Substitutions in a minibinder for a YbhB/YbcL family protein

The target was a YbhB/YbcL family Raf kinase inhibitor-like protein from the Asgard group.

Target sequence: MGKLKLTSPAFKNNGDMPKKHTCQGDEISPPLKISGVPKNAVSLVLIMTDPDVPIPKMVFAHWVICHMDPNTKSIKEGSSLENAIVGRNGAFQNKYMGPCPPWGKHRYVFKLYALDEKLPLDRKSRKTKVLKLMKGHIIEETELIGLYEKIKDKK

Starting binder sequence: MEVDEEGLIDFLEFLYKKTGGDAEDLIKQIRALMRDDDIPDEEVDFYAEIFEPLYYKMARRLEQ

This is the structural model for those sequences.
Amino acid sequence: MGKLKLTSPAFKNNGDMPKKHTCQGDEISPPLKISGVPKNAVSLVLIMTDPDVPIPKMVFAHWVICHMDPNTKSIKEGSSLENAIVGRNGAFQNKYMGPCPPWGKHRYVFKLYALDEKLPLDRKSRKTKVLKLMKGHIIEETELIGLYEKIKDKK
Amino acid sequence: MEVDEEGLIDFLEFLYKKTGGDAEDLIKQIRALMRDDDIPDEEVDFYAEIFEPLYYKMARRLEQ
């Protein structure tokens, strides 16, 4: 069992994500804490996805971060991530996309990967390219799951 | 194959609000996303054909 750990001061694993981090609030990225990174790690990757979208087998990407410094201990709320590469999410934008499930309570899976090399990725990279290039280079991975269900407006 | 039509319309609306575009643009984007996740070509074509009329249902809904 590895020691890599990803947590958030804003929500517990399998807990509800605050509205602030969703399309119904400020849509700012949540704060995250990282510990237990293997000493031989050269870079970190974070991919946030929604596997509960209404197209079977699709896993929609909300946030793609590559080339994170392996010494990163925290990602602050609303971080610009200027020292990393933010790839393209499922809307082909280079940014965090907050939860906005069309119906029901969806899982938002934050996967953190510790890699033994720095992959040839850039700002055009999408989830699938990142996953493909990581094959054979993952030292350890961990996950944090947030839940969100859209709050309906009534008039 | 049974589909969640209301869910698909809501998903189209989500993408439309983020990226814009006409039916052809959105369907092209969705094909790329499905292909990224290794969804078989026959399923990609199935959903692409479903999404075209759903785009216009979404558009009517947004005009309200």
């Amino acid at each position: 069992m590895g020691k890599l750990k990803l947590t958030s001061p804003a929500f517990k694993n399998n807990g509800d994500m605050p509205k602030k981090h969703t399309c119904q609030g400020d849509e700012i990225s949540p704060p995250l804490k990282i510990s237990g990174v293997p000493k031989n790690a050269v870079s970190l990757v974070l991919i946030m996805t929604d596997p509960d979208v209404p197209i079977p087998k699709m896993v929609f990407a909300h946030w793609v971060i590559c080339h994170m410094d392996p010494n990163t201990k925290s990602i602050k709320e609303g971080s610009s991530l200027e020292n990393a590469i933010v790839g393209r999410n499922g809307a082909f934008q280079n940014k965090y996309m907050g939860p906005c499930p069309p119906w029901g309570k969806h899982r938002y899976v934050f996967k953190l990967y510790a890699l033994d090399e720095k992959l040839p990725l850039d700002r055009k990279s999408r989830k699938t390219k990142v996953l493909k290039l990581m094959k054979g280079h993952i030292i350890e991975e961990t996950e944090l799951i947030g839940l969100y269900e859209k709050i309906k407006d009534k008039k | 194959m049974e589909v969640d039509e209301e869910g698909l319309i809501d998903f189209l609306e989500f993408l439309y609000k983020k990226t814009g575009g006409d039916a052809e643009d959105l369907i092209k984007q969705i094909r790329a996303l499905m292909r990224d996740d290794d969804i078989p070509d026959e399923e990609v074509d199935f959903y692409a054909e479903i999404f075209e009329p759903l785009y216009y249902k979404m558009a009517r809904r947004l005009e309200q």

All structures, and all gains or losses in binding, were computed rather than measured.

The first design put F14R, I39A and Y47Q into the starting binder, and together they were predicted to be highly unfavorable to binding. Binder F14, on the first helix, had lain against target F60, M97 and C100. The binder's loop residue I39 had touched target K57 and M58, and its third-helix Y47 had covered target I55 and P56. The variant could not be placed reliably on the target. Losing so much hydrophobic surface was a plausible cause, though no one substitution could be blamed. The starting binder remained the incumbent, the best design so far.

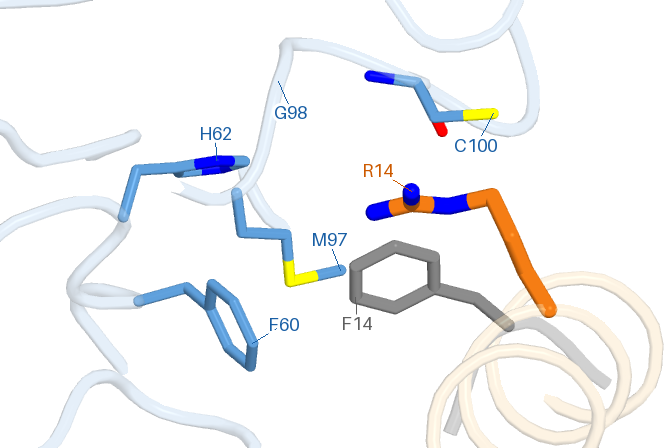
Binder F14R, with the old side chain in gray, the new in orange, and target residues including F60, M97 and C100 in blue. Here and below, any dashes link polar atoms that lie close in one sampled model; the text follows the consensus of the predictions, so the two can differ.

With D36Q, on the binder's second helix, the modelled association deteriorated sharply. The aspartate had formed a salt bridge with target R126 and a backbone hydrogen bond to target T128. Glutamine still rested against T128 but made neither bond, and binder D4 lost touch with target W103. Removing a negative charge beside an arginine probably accounted for much of the loss.

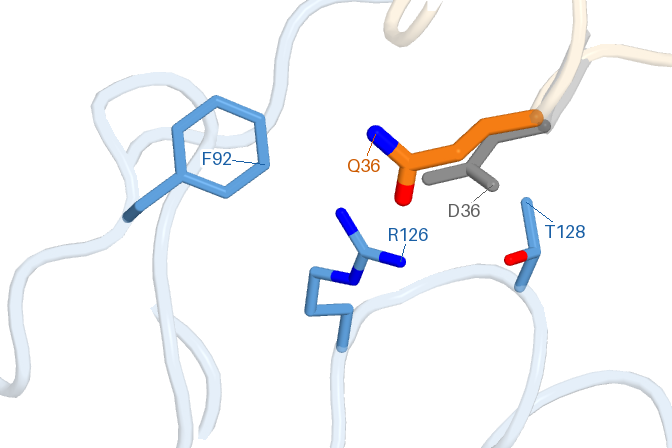
Binder D36Q beside target F92, R126 and T128.

Given F11I, predicted binding dropped steeply. From the first helix, binder F11 had reached across a hydrophobic patch of target V53, P54, I55, M58 and F60. Isoleucine reached only P54 and I55, and contacts shifted at binder L8, L15 and L33. The shorter, branched side chain apparently could not span the surface that the ring had covered.

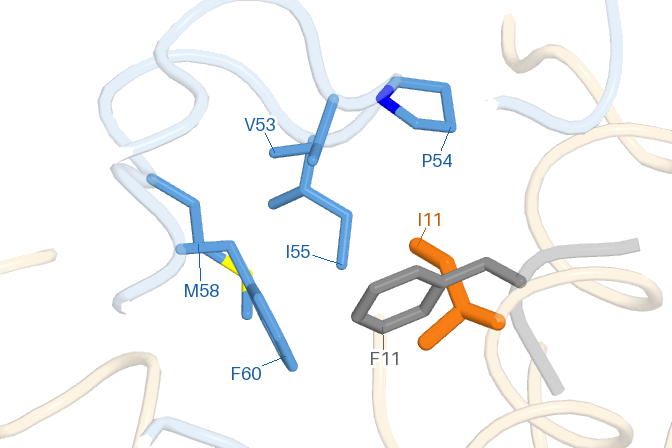
Binder F11I among target V53, P54, I55, M58 and F60.

L15Q, T19R and L33Y left the binder's computed hold far looser. On the first helix, binder L15 had met target F60 and binder T19 had met target A91, while binder L33 on the second helix had nestled against target F60, G90 and F92. No dependable bound structure emerged. Adding polar groups to this largely nonpolar patch may have been costly, but their effects could not be separated.

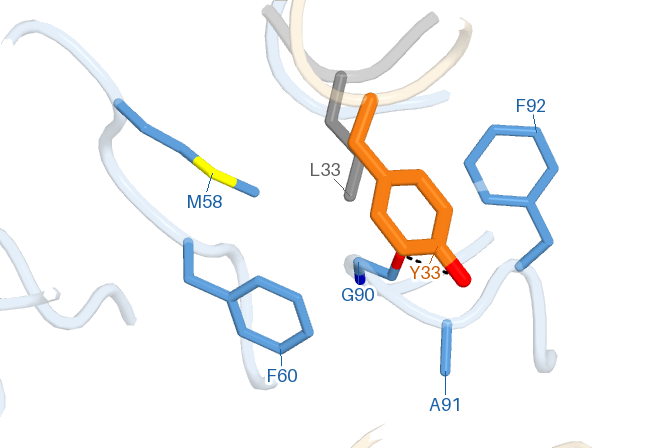
Binder L33Y near target F60, G90 and F92.

A32G, D37S and Y47P, when placed in the incumbent, were predicted to be very unfavorable. Binder A32 had only grazed target F92 and R126, but binder D37, also on the second helix, had touched target M58, hydrogen-bonded to the backbone of target V59 and paired with target K127. The new complex was too uncertain to interpret. Serine lacks the charge for that pairing, while glycine and proline tend to destabilize helices, so both the contacts and the fold may have suffered.

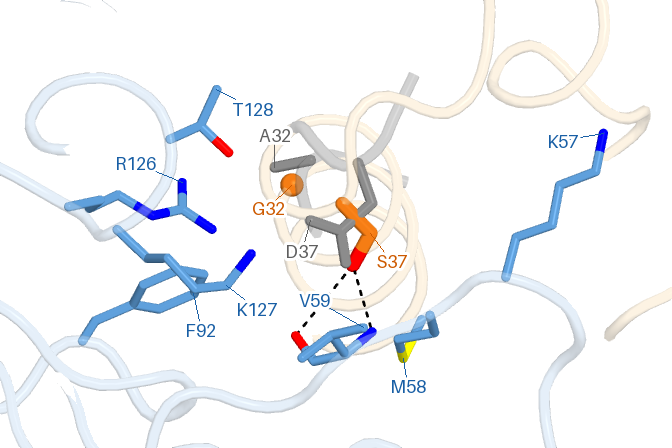
Binder D37S and A32G with target M58, V59, F92, R126 and K127.

With L33M, D37E and F51W, the computed association weakened greatly, and the binder's position on the target was unresolved. Each substitution preserved chemical character but added length or bulk: at binder L33 against target F60 and F92, at binder D37 beside target K127, and at binder F51, on the third helix, against target I55. A poor fit somewhere among them was one possible explanation.

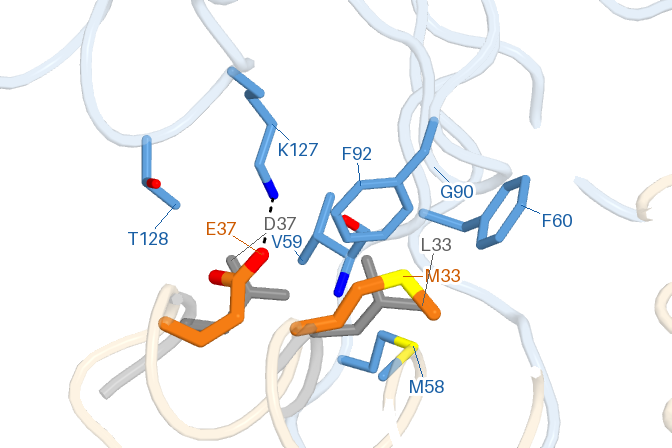
Binder L33M and D37E with target V59, F60, F92 and K127.

Predicted binding, given L8A, fell a long way. Binder L8, on the first helix, had leaned on target P54, which alanine scarcely reached. Binder F11 also lost its contact with target I55, although binder L33 gained one with target M58. The leucine's bulk seemed to matter both for covering the proline and for seating the nearby phenylalanine.

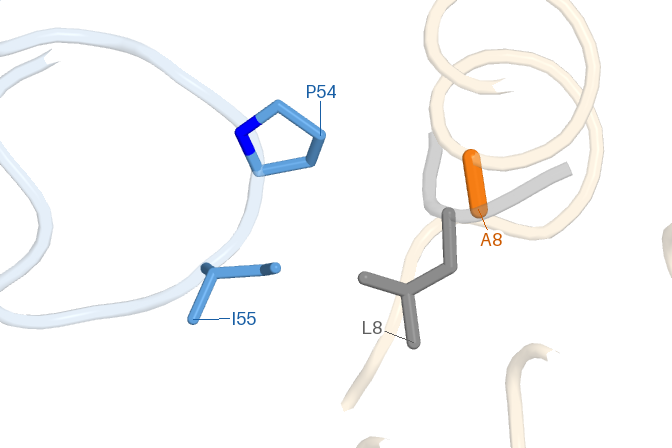
Binder L8A next to target P54 and I55.

D10N, D36E and D41P left the modelled hold looser, though by less than the earlier designs had. Binder N10, on the first helix, touched target P102 as the aspartate had. Binder E36 kept the salt bridge to target R126 and the backbone hydrogen bond to target T128, but no longer nestled against that threonine. Binder position 41 had no lasting target contact in either form, and binder D4 parted from target W103. The longer acid or a proline in the third helix could have been responsible. The starting binder was still the incumbent.

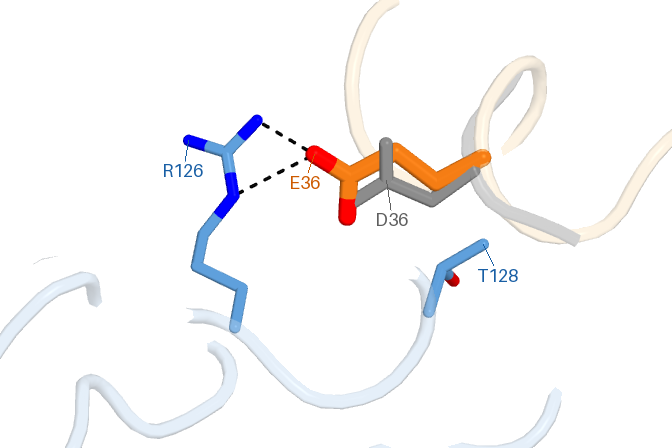
Binder D36E beside target R126 and T128.

K18R, placed in the binder's first helix, was predicted to favor binding, and this design became the incumbent. Like lysine, arginine formed a salt bridge with target E27, made a backbone hydrogen bond to target Q93 and lay along target M97. The contacts therefore did not explain the gain, although arginine's broad, flat charged group may have met the glutamate with better geometry. Binder D4 again lost target W103, suggesting that this contact was dispensable.

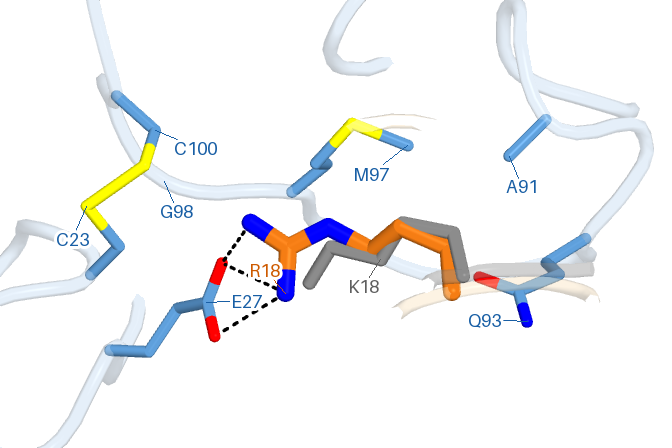
Binder K18R with target E27, Q93 and M97.

With R18V, P40A and E43M, the predicted association deteriorated badly relative to the new incumbent, and no trustworthy complex was obtained. Binder R18 had paired with target E27, and binder E43, on the third helix, with target K57, which the binder's loop residue P40 had merely brushed. Neither valine nor methionine can form a salt bridge, so lost charge pairing was a likely contributor.

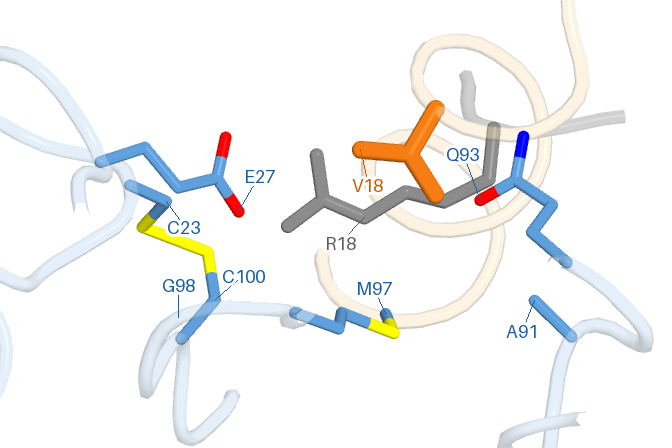
Binder R18V near target E27, Q93 and M97.

Given F14I, Q29A and A32T, computed binding rose, and all three were carried forward alongside K18R. Binder I14 kept contact with target C100 but gave up target F60 and M97. On the second helix, binder A29 still touched target F92 but lacked the glutamine's hydrogen bond to the backbone of target G90, while binder T32 settled against F92, which alanine had only skimmed. Binder F11 also lost target M58, and binder L15 lost target F60. Closer packing around target F92 may have helped, but the contact changes were mostly losses and offered no clear explanation.

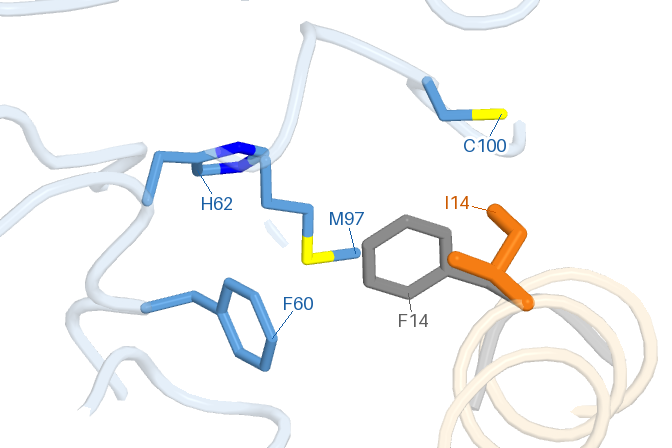
Binder F14I among target F60, H62, M97 and C100.

L8V, R18Y and D36E left the expected hold much looser than the incumbent's. Binder V8 hardly reached target P54, echoing the alanine tried there. Binder Y18 stayed against target Q93 and M97 but offered target E27 a hydrogen bond in place of a salt bridge. Binder E36 again kept its polar bonds while losing its snug fit on target T128. Elsewhere, binder Y47 left target I55 and binder L15 regained target F60. Any of the three substitutions could have contributed, and none was kept.

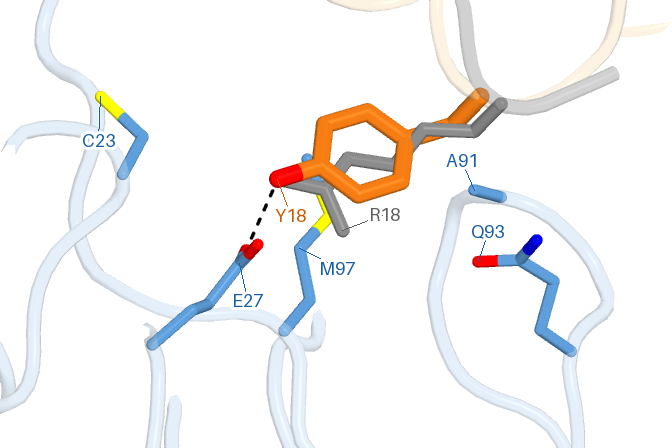
Binder R18Y with target E27, A91, Q93 and M97.

D4N, D10N and T19M, added to the incumbent, were computed to be favorable and were all retained. Binder N4, in the opening loop, only grazed target W103. Binder N10 added a hydrogen bond to the backbone of target P102, something an amide can donate and a charged aspartate side chain cannot. Binder M19 kept the threonine's contact with target A91 and stretched on to target F92. Binder F11 and I14 also gained target P102, and binder L15 recovered target F60. The new bond and the longer nonpolar side chain were both plausible contributors, although D10N had earlier appeared in a losing design without forming that bond.

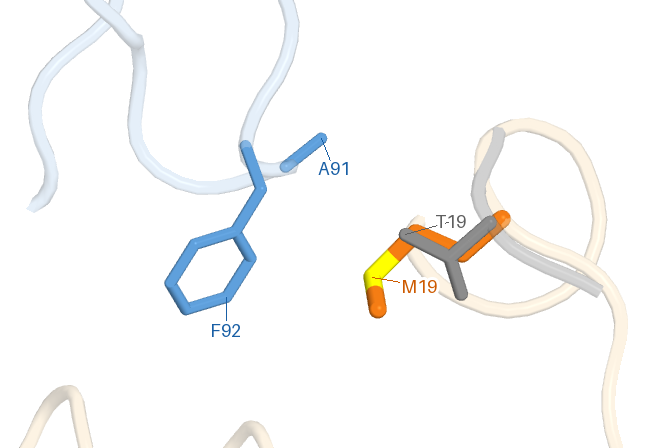
Binder T19M beside target A91 and F92.

With G7A, E24D and Y56D, the modelled association seemed to hold, and the incumbent stayed in place. On the first helix, binder A7 rested on target P54 and W103, which glycine had barely approached. Binder positions 24 and 56, on the second and third helices, made no persistent target contact before or after. Either the added methyl group was worth little or the other substitutions offset it.

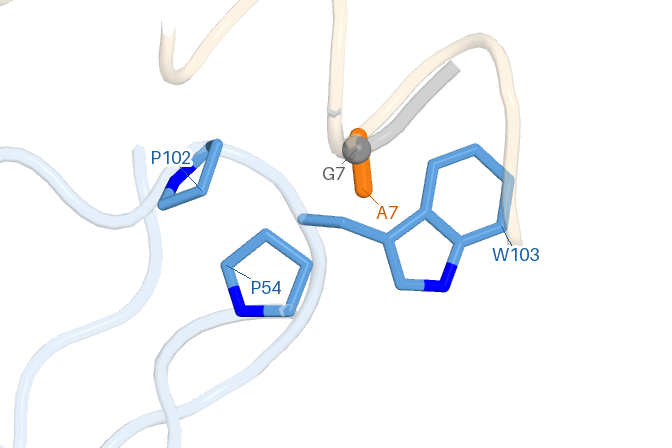
Binder G7A near target P54, P102 and W103.

Predicted binding, given L15M, R35E and F51L, stayed about level, and these were not adopted. Binder M15 kept target F60 but lost target A91, and binder position 35, on the second helix, engaged the target with neither charge. Binder L51 no longer reached target I55, and binder F11 slipped from target V53 and I55. Some hydrophobic contact could apparently be spared, at least in this combination.

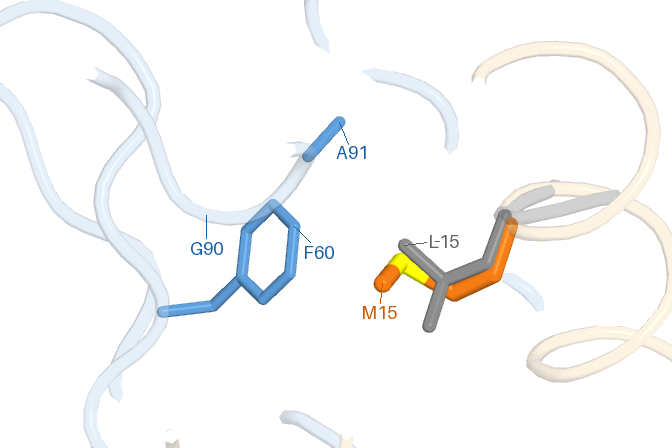
Binder L15M with target F60, G90 and A91.

I14V, M34S and D37A left the computed hold far looser, with no credible bound arrangement to inspect. Binder I14 had touched target C100 and P102, binder M34 on the second helix had covered target I55, and binder D37 had bonded to target V59 and K127. All three side chains shrank, presumably sacrificing packing and polar bonds together.

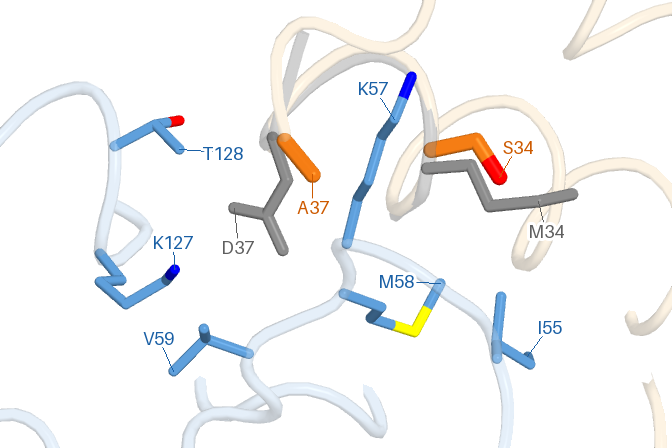
Binder D37A and M34S near target I55, M58, V59 and K127.

D37T, placed alone in the incumbent, was predicted to be strongly unfavorable. Threonine made only glancing contact with target K57, M58, V59 and K127, losing both the hydrogen bond to the V59 backbone and the salt bridge to K127. Binder M19 also lost target A91. This isolated the importance of the binder's aspartate, whose short, charged side chain seemed suited to meeting backbone and lysine at once. Serine, glutamate and alanine there had also fared poorly, though always in company.

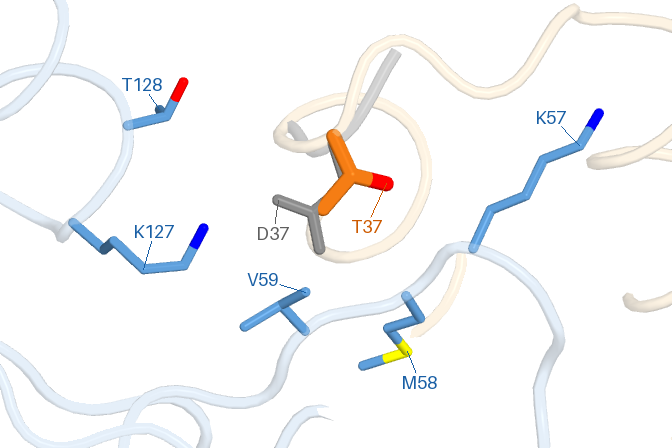
Binder D37T among target K57, M58, V59 and K127.

The best design overall carried D4N, D10N, F14I, K18R, T19M, Q29A and A32T. It was predicted to bind far better than the starting binder, and its interface was modelled with confidence.

Final binder sequence: MEVNEEGLINFLEILYKRMGGDAEDLIKAIRTLMRDDDIPDEEVDFYAEIFEPLYYKMARRLEQ

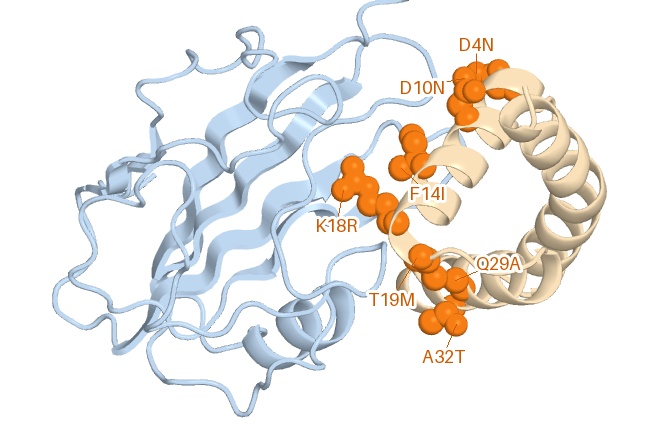
The final complex, with the target in pale blue, the binder in pale orange and the substituted side chains as orange spheres.

The predictions favored a binder that laid hydrophobic side chains across the target's loops and its strand residue F60, supported by specific charge pairs. Single substitutions gave the clearest evidence. The binder did best with a leucine's bulk at position 8 against target P54, an aromatic ring at 11 over the patch around target I55 and F60, arginine at 18 facing target E27, and aspartates at 36 and 37 facing target R126 and K127. With less certainty, because they arrived in groups, the predictions also favored binder N10 and I14 beside target P102, and binder M19, A29 and T32 around target F92.

Binder positions 7, 15 and 51 tolerated the nonpolar replacements in the designs that stayed level. The changes to avoid were shrinking binder L8 or F11 and neutralizing binder D36 or D37. Combined substitutions also counted against lengthening those aspartates, removing the charge from binder R18 or E43, putting polar groups at hydrophobic contacts such as binder L15, L33 and M34, and introducing proline or glycine into the helices.